# Editing a nanobody against a DUF2383 domain protein

The starting design is a 114-residue nanobody (VHH) modelled against a helical surface of a DUF2383 domain-containing protein from Rhodobacterales. All structures and binding effects here are model predictions, and experiments might show otherwise.

Target sequence: MSQRLNNLNTIVAVLKSGAEFYRKASRATGKTELESLFIEHAELREKVAVELSELIDEAGHEPAEASTVEQGRAHLTRIGTIFNDRDDTLVSGLEEHEDRTLAAFREAIQHRDNERDKPMLESYMQMFQHSHDKMRALKQAA

Starting nanobody: QVQLVESGGGLVQAGGSLRLSCAASGSISSFLRMGWYRQAPGKQRELVAAIYPFDVTNYADSVKGRFTLSRDNAKNTVYLQMNSLKPEDTAVYYCNVFSRQSYWGQGTQVTVSS

Computed backbone of the complex, before any changes:
């Protein structure tokens, strides 16, 4: 599998784990407005993961599953809700996941093998930057 | 299935304007990406302009400041306003939307004469 496709698959893995994290957080929050927001953020990640997975599948390679490392981090965040404010803990963990998601996008965008993907990846990274800024704002207001 | 119908192409002199329209059979507010690609003879298809959630837009460098993408969710339609057209803008323009898969229009010819 080419480095281009490896870089796209790294993004797929973090998007799938991020979508799972947002969906679990939507069921864990006690606030309706956060539930709706988390579902919206999960749906965005799922749609982008589908598009990138199709590119990888069409190239004859297997799209990645959700990141097990990120699933583990999300699990630890949920345990942390027992000991700390639930919604603050969820928002902080989601923001940290989004930092790593943006990092995966930056890695692919800077790579020469992803030149053809760059306009698409930059647009998605800008979209996920809005997602991150929303979580940061919620964290600061808490 | 999503069906896309493009209109608004044609022949125009350099410096002129055209407005492309793409009407979709489904609600465009639910799409991840919608926009326009173009393909000139002998070249690969390239992104011209796309709009994403949160009104994030992306324009090819060659069209920035000249082309404007907009949408009308009530009409399920996306528009590309093309101003200050150049001969190098000559291509077949394709409407594209993505939801869970890509959908493409049949294409509309834009020809810019010098």

Residues are numbered sequentially along each chain, with no antibody numbering scheme. In the nanobody's CDR1, L32 rests against target K47, V48, Y124 and M127. Binder R33 forms a salt bridge with target E51 and a hydrogen bond with Y124, while binder S30 has a backbone hydrogen bond with target K47.

CDR2 lies along the target's last helix, with binder Y52 against S123 and Y124, P53 against M127, F54 against H130 and V56 against Q126. Binder N58 hydrogen-bonds to target S123 and the P119 backbone. From CDR3, F98 covers target V50 and E51.

## Trial 1: V56T

With V56T in CDR2, predicted binding is improved. Threonine keeps valine's branched shape but replaces a methyl group with a hydroxyl, and it sits against target P119 and S123 instead of Q126.

Binder N58 loses both original hydrogen bonds and now bonds to the target R116 backbone. Binder L32 and P53 gain backbone hydrogen bonds with target Y124 and S123 respectively, and binder Y52 reaches target M120. The benefit probably comes from this resettling of the loops. The variant becomes the best design so far.

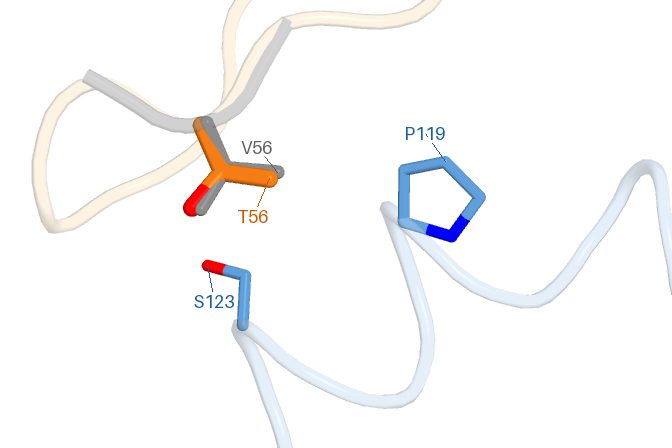
V56T near target P119 and S123, with the old binder laid onto the new pose; close-ups show old side chains in gray, new ones in orange and target residues in blue. In every panel, a dashed line is a polar contact in that particular model; the text follows the consensus of the predictions, so the two can differ.

## Trial 2: F54T, N58E

Together, the CDR2 edits F54T and N58E are predicted to destabilize the complex greatly. Binder F54 had been lying on target Q126 and M127, and N58 touching P119 while bonding to the R116 backbone. Threonine offers less nonpolar surface than a ring, and glutamate lacks asparagine's side-chain hydrogen-bond donor. Either could matter, but the variant has no reliable pose and is dropped.

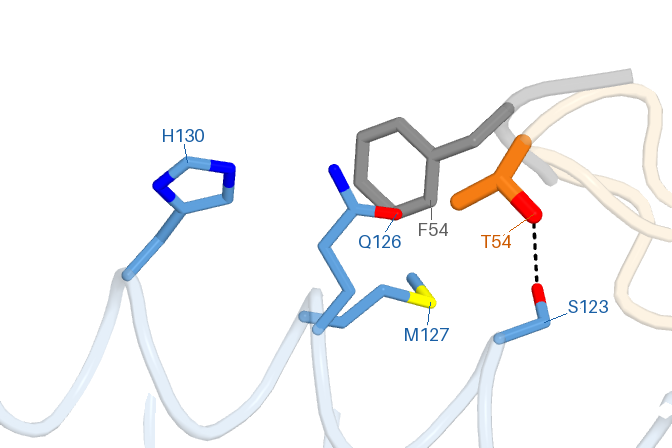
F54T with target S123, Q126, M127 and H130.

## Trial 3: L32F, P53E, T56I, S102T

Predicted binding is sharply reduced by L32F, P53E, T56I and S102T, and the model cannot place the nanobody with confidence. Phenylalanine may crowd the space that binder L32 fills among target K47, V48, Y124 and M127. Glutamate brings a charge to where proline met target Y124 and M127. The other edits remove the hydroxyl at binder 56 and add a methyl at binder 102, which hydrogen-bonded to target E54. None is kept.

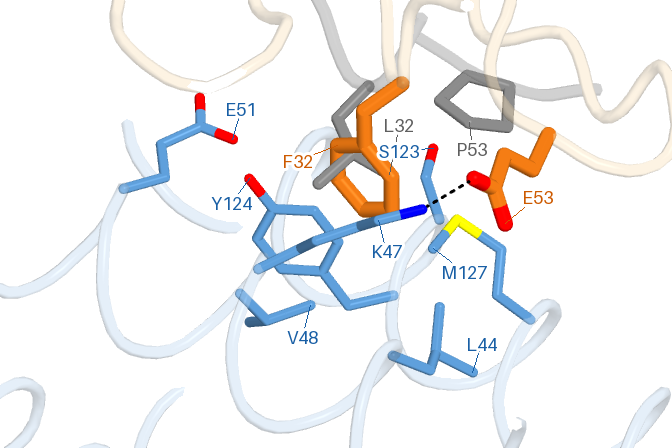
L32F and P53E among target K47, V48, S123, Y124 and M127.

## Trial 4: S30Q, L32Y, T57S, S99Y

The set S30Q, L32Y, T57S and S99Y is predicted to destabilize the complex severely and is discarded. Binder S30 and S99 only grazed target K47, as T57 did target P119. Binder L32 had much more extensive contact, so a bulky, hydroxyl-tipped ring there is a plausible cause. Without a dependable pose or separate edits, that remains a guess.

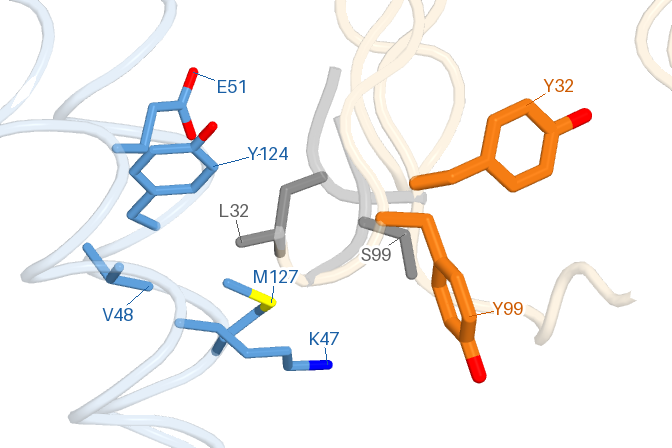
L32Y and S99Y laid onto the earlier pose, near target K47, V48, Y124 and M127.

## Trial 5: L32N, F54N, T56M, R100H

After L32N, F54N, T56M and R100H, predicted binding is much reduced and the binding mode is uncertain. The two asparagines put small polar groups where the binder had nonpolar side chains against target M127, which may weaken that packing. Methionine lengthens the residue beside target P119 and S123, and histidine is unlikely to keep binder R100's salt bridge with target E43. The V56T design stays.

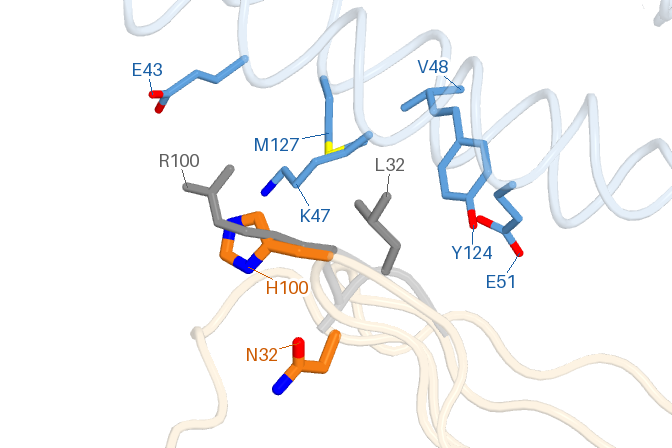
L32N and R100H laid onto the earlier pose, near target E43, K47, V48, Y124 and M127.

## Trial 6: S30V, F98N

Pairing S30V with F98N is predicted to destabilize the complex strongly, leaving no trustworthy pose. The CDR3 ring at binder 98 had covered target V50 and E51, a surface that asparagine is probably too small and polar to match. Binder S30 had little contact to lose, though its edit cannot be ruled out. Both are dropped.

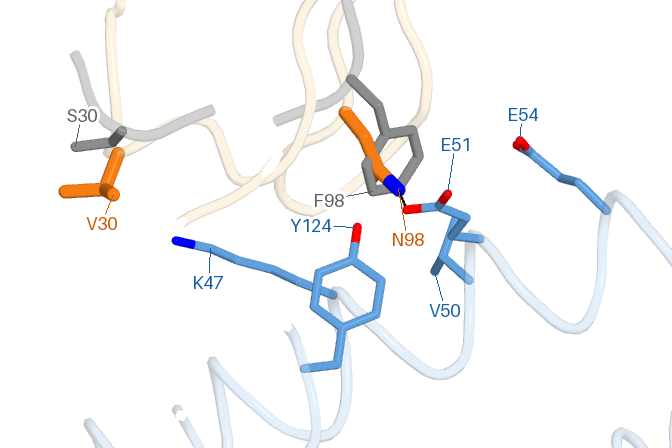
F98N and S30V with target K47, V50, E51, E54 and Y124.

## Trial 7: S30R

With S30R alone in CDR1, predicted binding is greatly reduced. Arginine only brushes target K47, just as serine did, so the contacts do not explain the loss. A long, positive side chain near a lysine may be unfavorable. Serine stays.

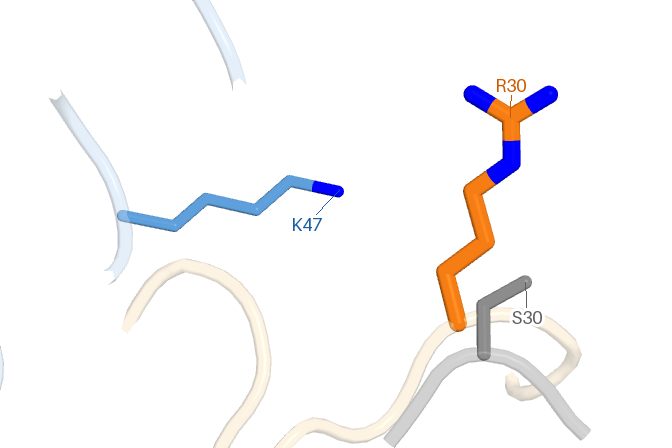
S30R beside target K47.

## Trial 8: Y52L, S99T

Y52L and S99T are predicted to destabilize the complex substantially. The pose shifts, and leucine meets target S123, Y124 and M127, whereas tyrosine lay on M120 and Y124. Binder 99 still just grazes target K47.

Binder L32 and P53 lose their backbone hydrogen bonds, and F54 leaves target Q126. New hydrogen bonds from binder S30, R33 and Q44 to target K47, Y124 and R116, respectively, apparently fail to compensate. The tyrosine may help set the pose, though the edits are not separated. Neither is kept.

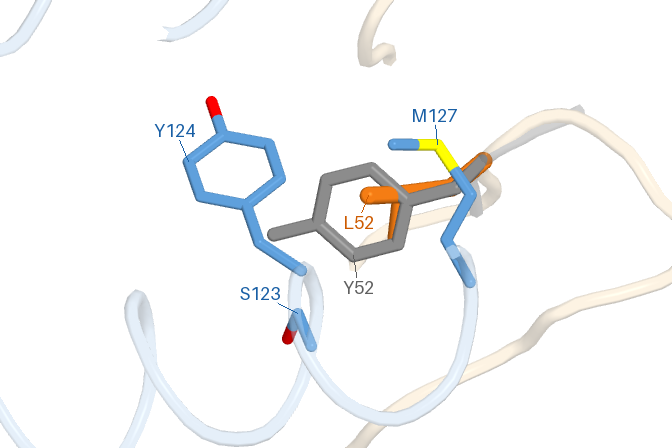
Y52L with target S123, Y124 and M127, the old binder laid onto the new pose.

## Trial 9: T57I

The CDR2 edit T57I leaves predicted binding far reduced. Threonine lightly touched target P119, and isoleucine lightly touches Q126. Elsewhere, binder T56 loses contact with target S123, and binder R100 with target K47. The effect may be indirect, through a change in how the loop sits, but these small losses hardly explain its size. The edit is dropped.

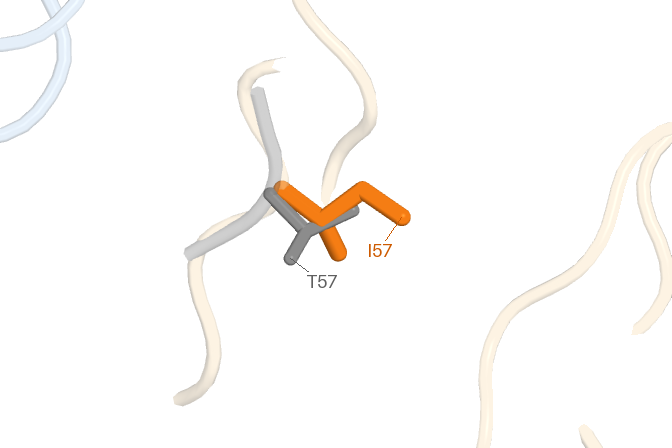
T57I, with the old binder laid onto the new pose and no target residue close enough to draw.

## Trial 10: L32Q, Y52D, N58L, F98L

Combining L32Q, Y52D, N58L and F98L is predicted to destabilize the complex heavily, and no clear pose emerges. Binder 32 and 52, which both lay against target Y124, become polar and charged respectively. Leucine at binder 58 has no side-chain group to bond to target R116, and at 98 it offers less surface to target V50 and E51. Any of these might contribute, and all are discarded.

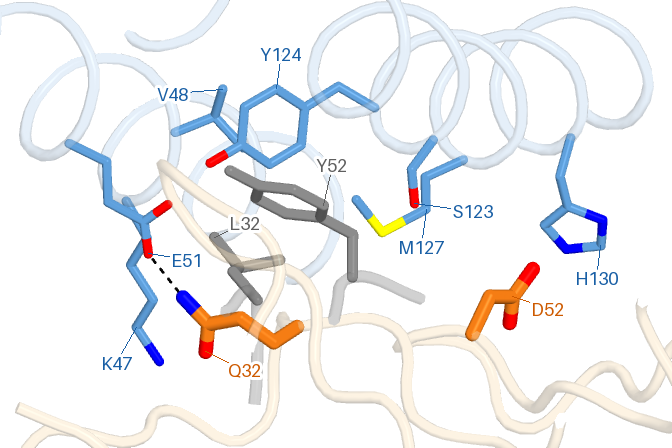
L32Q and Y52D among target K47, V48, S123, Y124 and M127.

## Trial 11: F31A, S99L

F31A in CDR1 and S99L in CDR3 are predicted to stabilize the complex. Binder 31 has no consistent target contact before or after, and 99 still only skims target K47. The new contact comes from neighboring binder F98, which now also lies against K47. The edits may help by adjusting loop shape, though neither can be credited alone. Both join V56T in the best design so far.

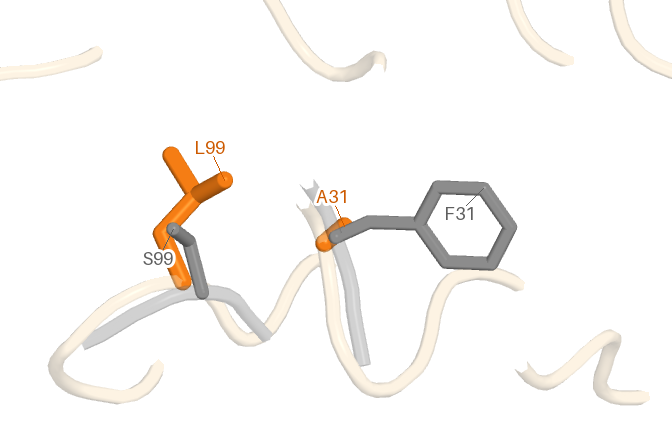
S99L and F31A, with no target residue close enough to draw.

## Trial 12: P53L, F98D

Predicted binding is markedly reduced with P53L and F98D, and the nanobody has no dependable placement. Binder P53 touched target M127 and made a backbone hydrogen bond with S123, an arrangement that proline's rigidity may support. Aspartate at binder 98 replaces the ring over target K47, V50 and E51 with a negative charge that E51 could repel. The pair is dropped.

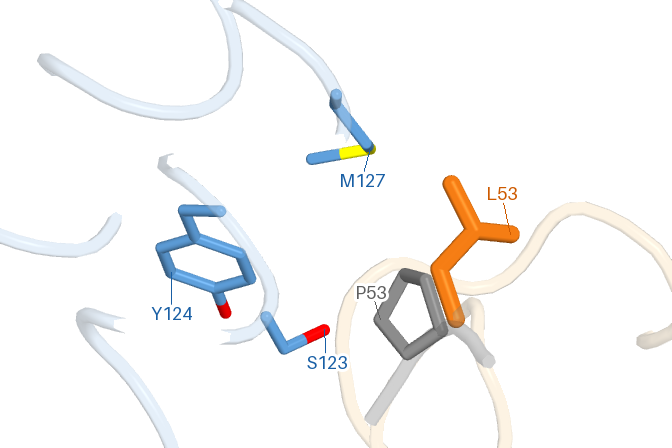
P53L laid onto the earlier pose, beside target S123, Y124 and M127.

## Trial 13: L32I, T56V, T57R, F98I

L32I, T56V, T57R and F98I are predicted to destabilize the complex greatly, with the pose left unresolved. Binder 32 and 98 stay nonpolar, but isoleucine branches near the backbone and may fit poorly around target K47, which both touched. T56V undoes the first trial's gain, and T57R adds a charge near target P119. The cause cannot be isolated, and nothing is carried forward.

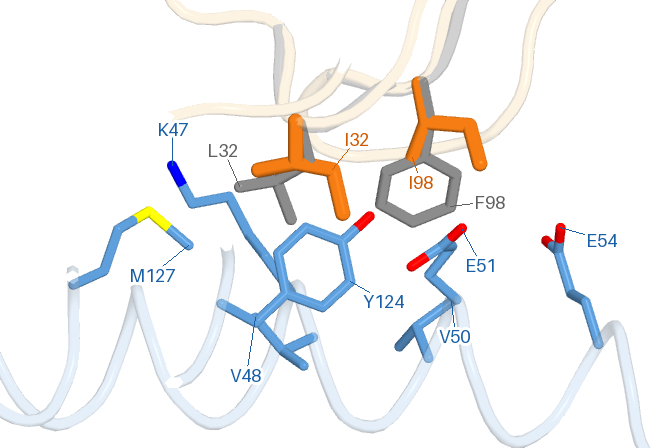
L32I and F98I laid onto the earlier pose, near target K47, V48, V50, E51, Y124 and M127.

## Trial 14: P53V, F54K, F98N, R100D

With P53V, F54K, F98N and R100D, predicted binding is again much reduced and no pose is convincing. The binder loses its CDR2 proline and two rings, one over target Q126, M127 and H130 and the other over K47, V50 and E51. Aspartate also reverses the charge that paired with target E43. Lost packing and repulsion are both plausible causes, and the set is discarded.

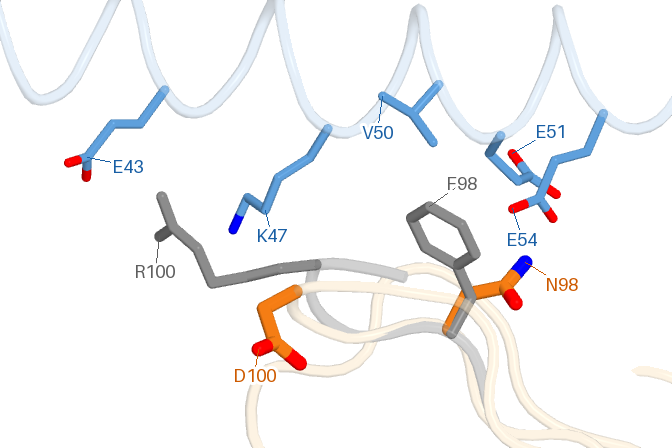
F98N and R100D laid onto the earlier pose, near target E43, K47, V50, E51 and E54.

## Trial 15: Y52F

Y52F on its own is predicted to destabilize the complex severely. The CDR2 tyrosine lay on target M120 and Y124, whereas the phenylalanine variant cannot be placed reliably. Only a hydroxyl is removed, so that group appears to matter. The contacts do not show why, as they include no hydrogen bond from it to the target. Tyrosine stays.

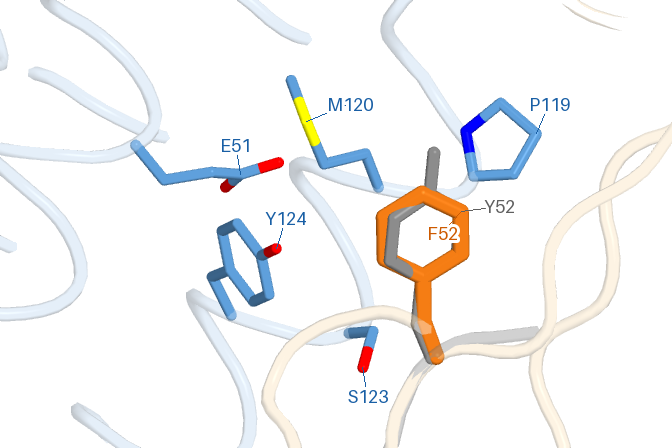
Y52F laid onto the earlier pose, near target E51, P119, M120, S123 and Y124.

## Trial 16: R33K, T57L, L99I, R100T

With R33K, T57L, L99I and R100T, predicted binding is improved. Lysine at binder 33 keeps the salt bridge with target E51, without arginine's additional packing. Binder L57 and I99 graze target P119 and K47 respectively, like their predecessors. Binder T100 gives up the salt bridge with target E43 and lightly touches K47 and V50, so that bridge is dispensable here.

The contacts offer no clear reason for the gain, and no edit can be singled out. Leucine is accommodated at 57 although isoleucine was not, in a different background. All four edits are kept.

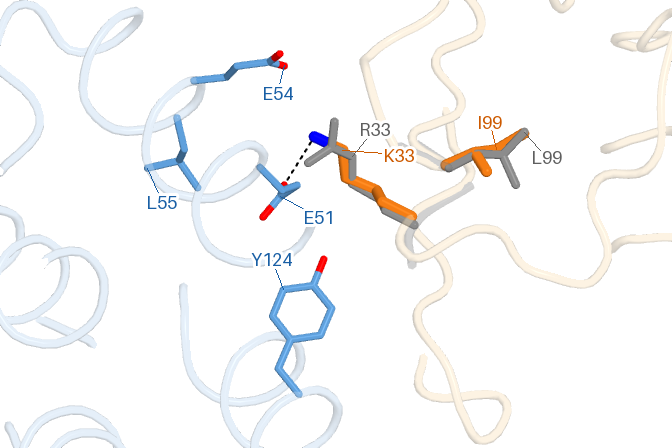
R33K and L99I with target E51, E54, L55 and Y124.

## The final design

The best design overall comes from trial 16 and differs from the start by F31A, R33K, V56T, T57L, S99I and R100T. Its predicted binding is greatly improved over the starting design, and its interface is modelled with confidence.

Final nanobody: QVQLVESGGGLVQAGGSLRLSCAASGSISSALKMGWYRQAPGKQRELVAAIYPFDTLNYADSVKGRFTLSRDNAKNTVYLQMNSLKPEDTAVYYCNVFITQSYWGQGTQVTVSS

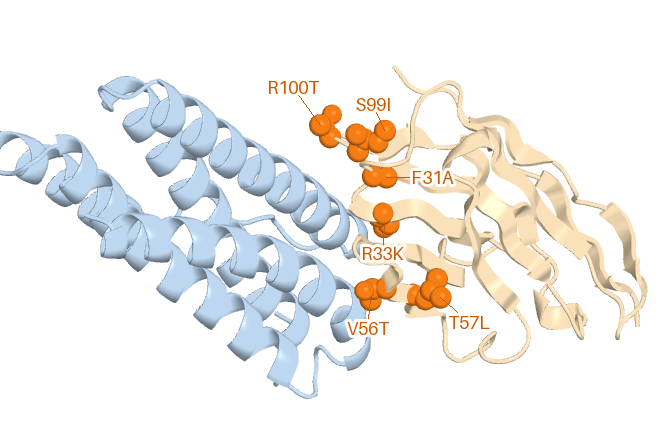
The whole final complex, with the target in pale blue, the binder in pale orange and side chains that differ from the start as orange spheres.

## What this target wants from a binder

The predictions favor a largely nonpolar center: binder L32 against target K47, V48, Y124 and M127, tyrosine with its hydroxyl at 52 against M120 and Y124, and a rigid P53 beside S123 and M127. Phenylalanines flank it, binder F54 over target Q126, M127 and H130 and binder F98 over K47, V50 and E51.

Around this center, the favored designs have a positive side chain at binder 33 for target E51 and a small, polar T56 by target P119 and S123. Binder N58 hydrogen-bonds to the target R116 backbone, and binder S102 to target E54.

The models argue against S30R, T57I and Y52F, each tested alone. They also discourage replacing binder L32, P53, F54 or F98, though that evidence comes only from combined edits. Predicted gains come from keeping those residues and adjusting their neighbors, where even a position with little target contact can have a large effect either way.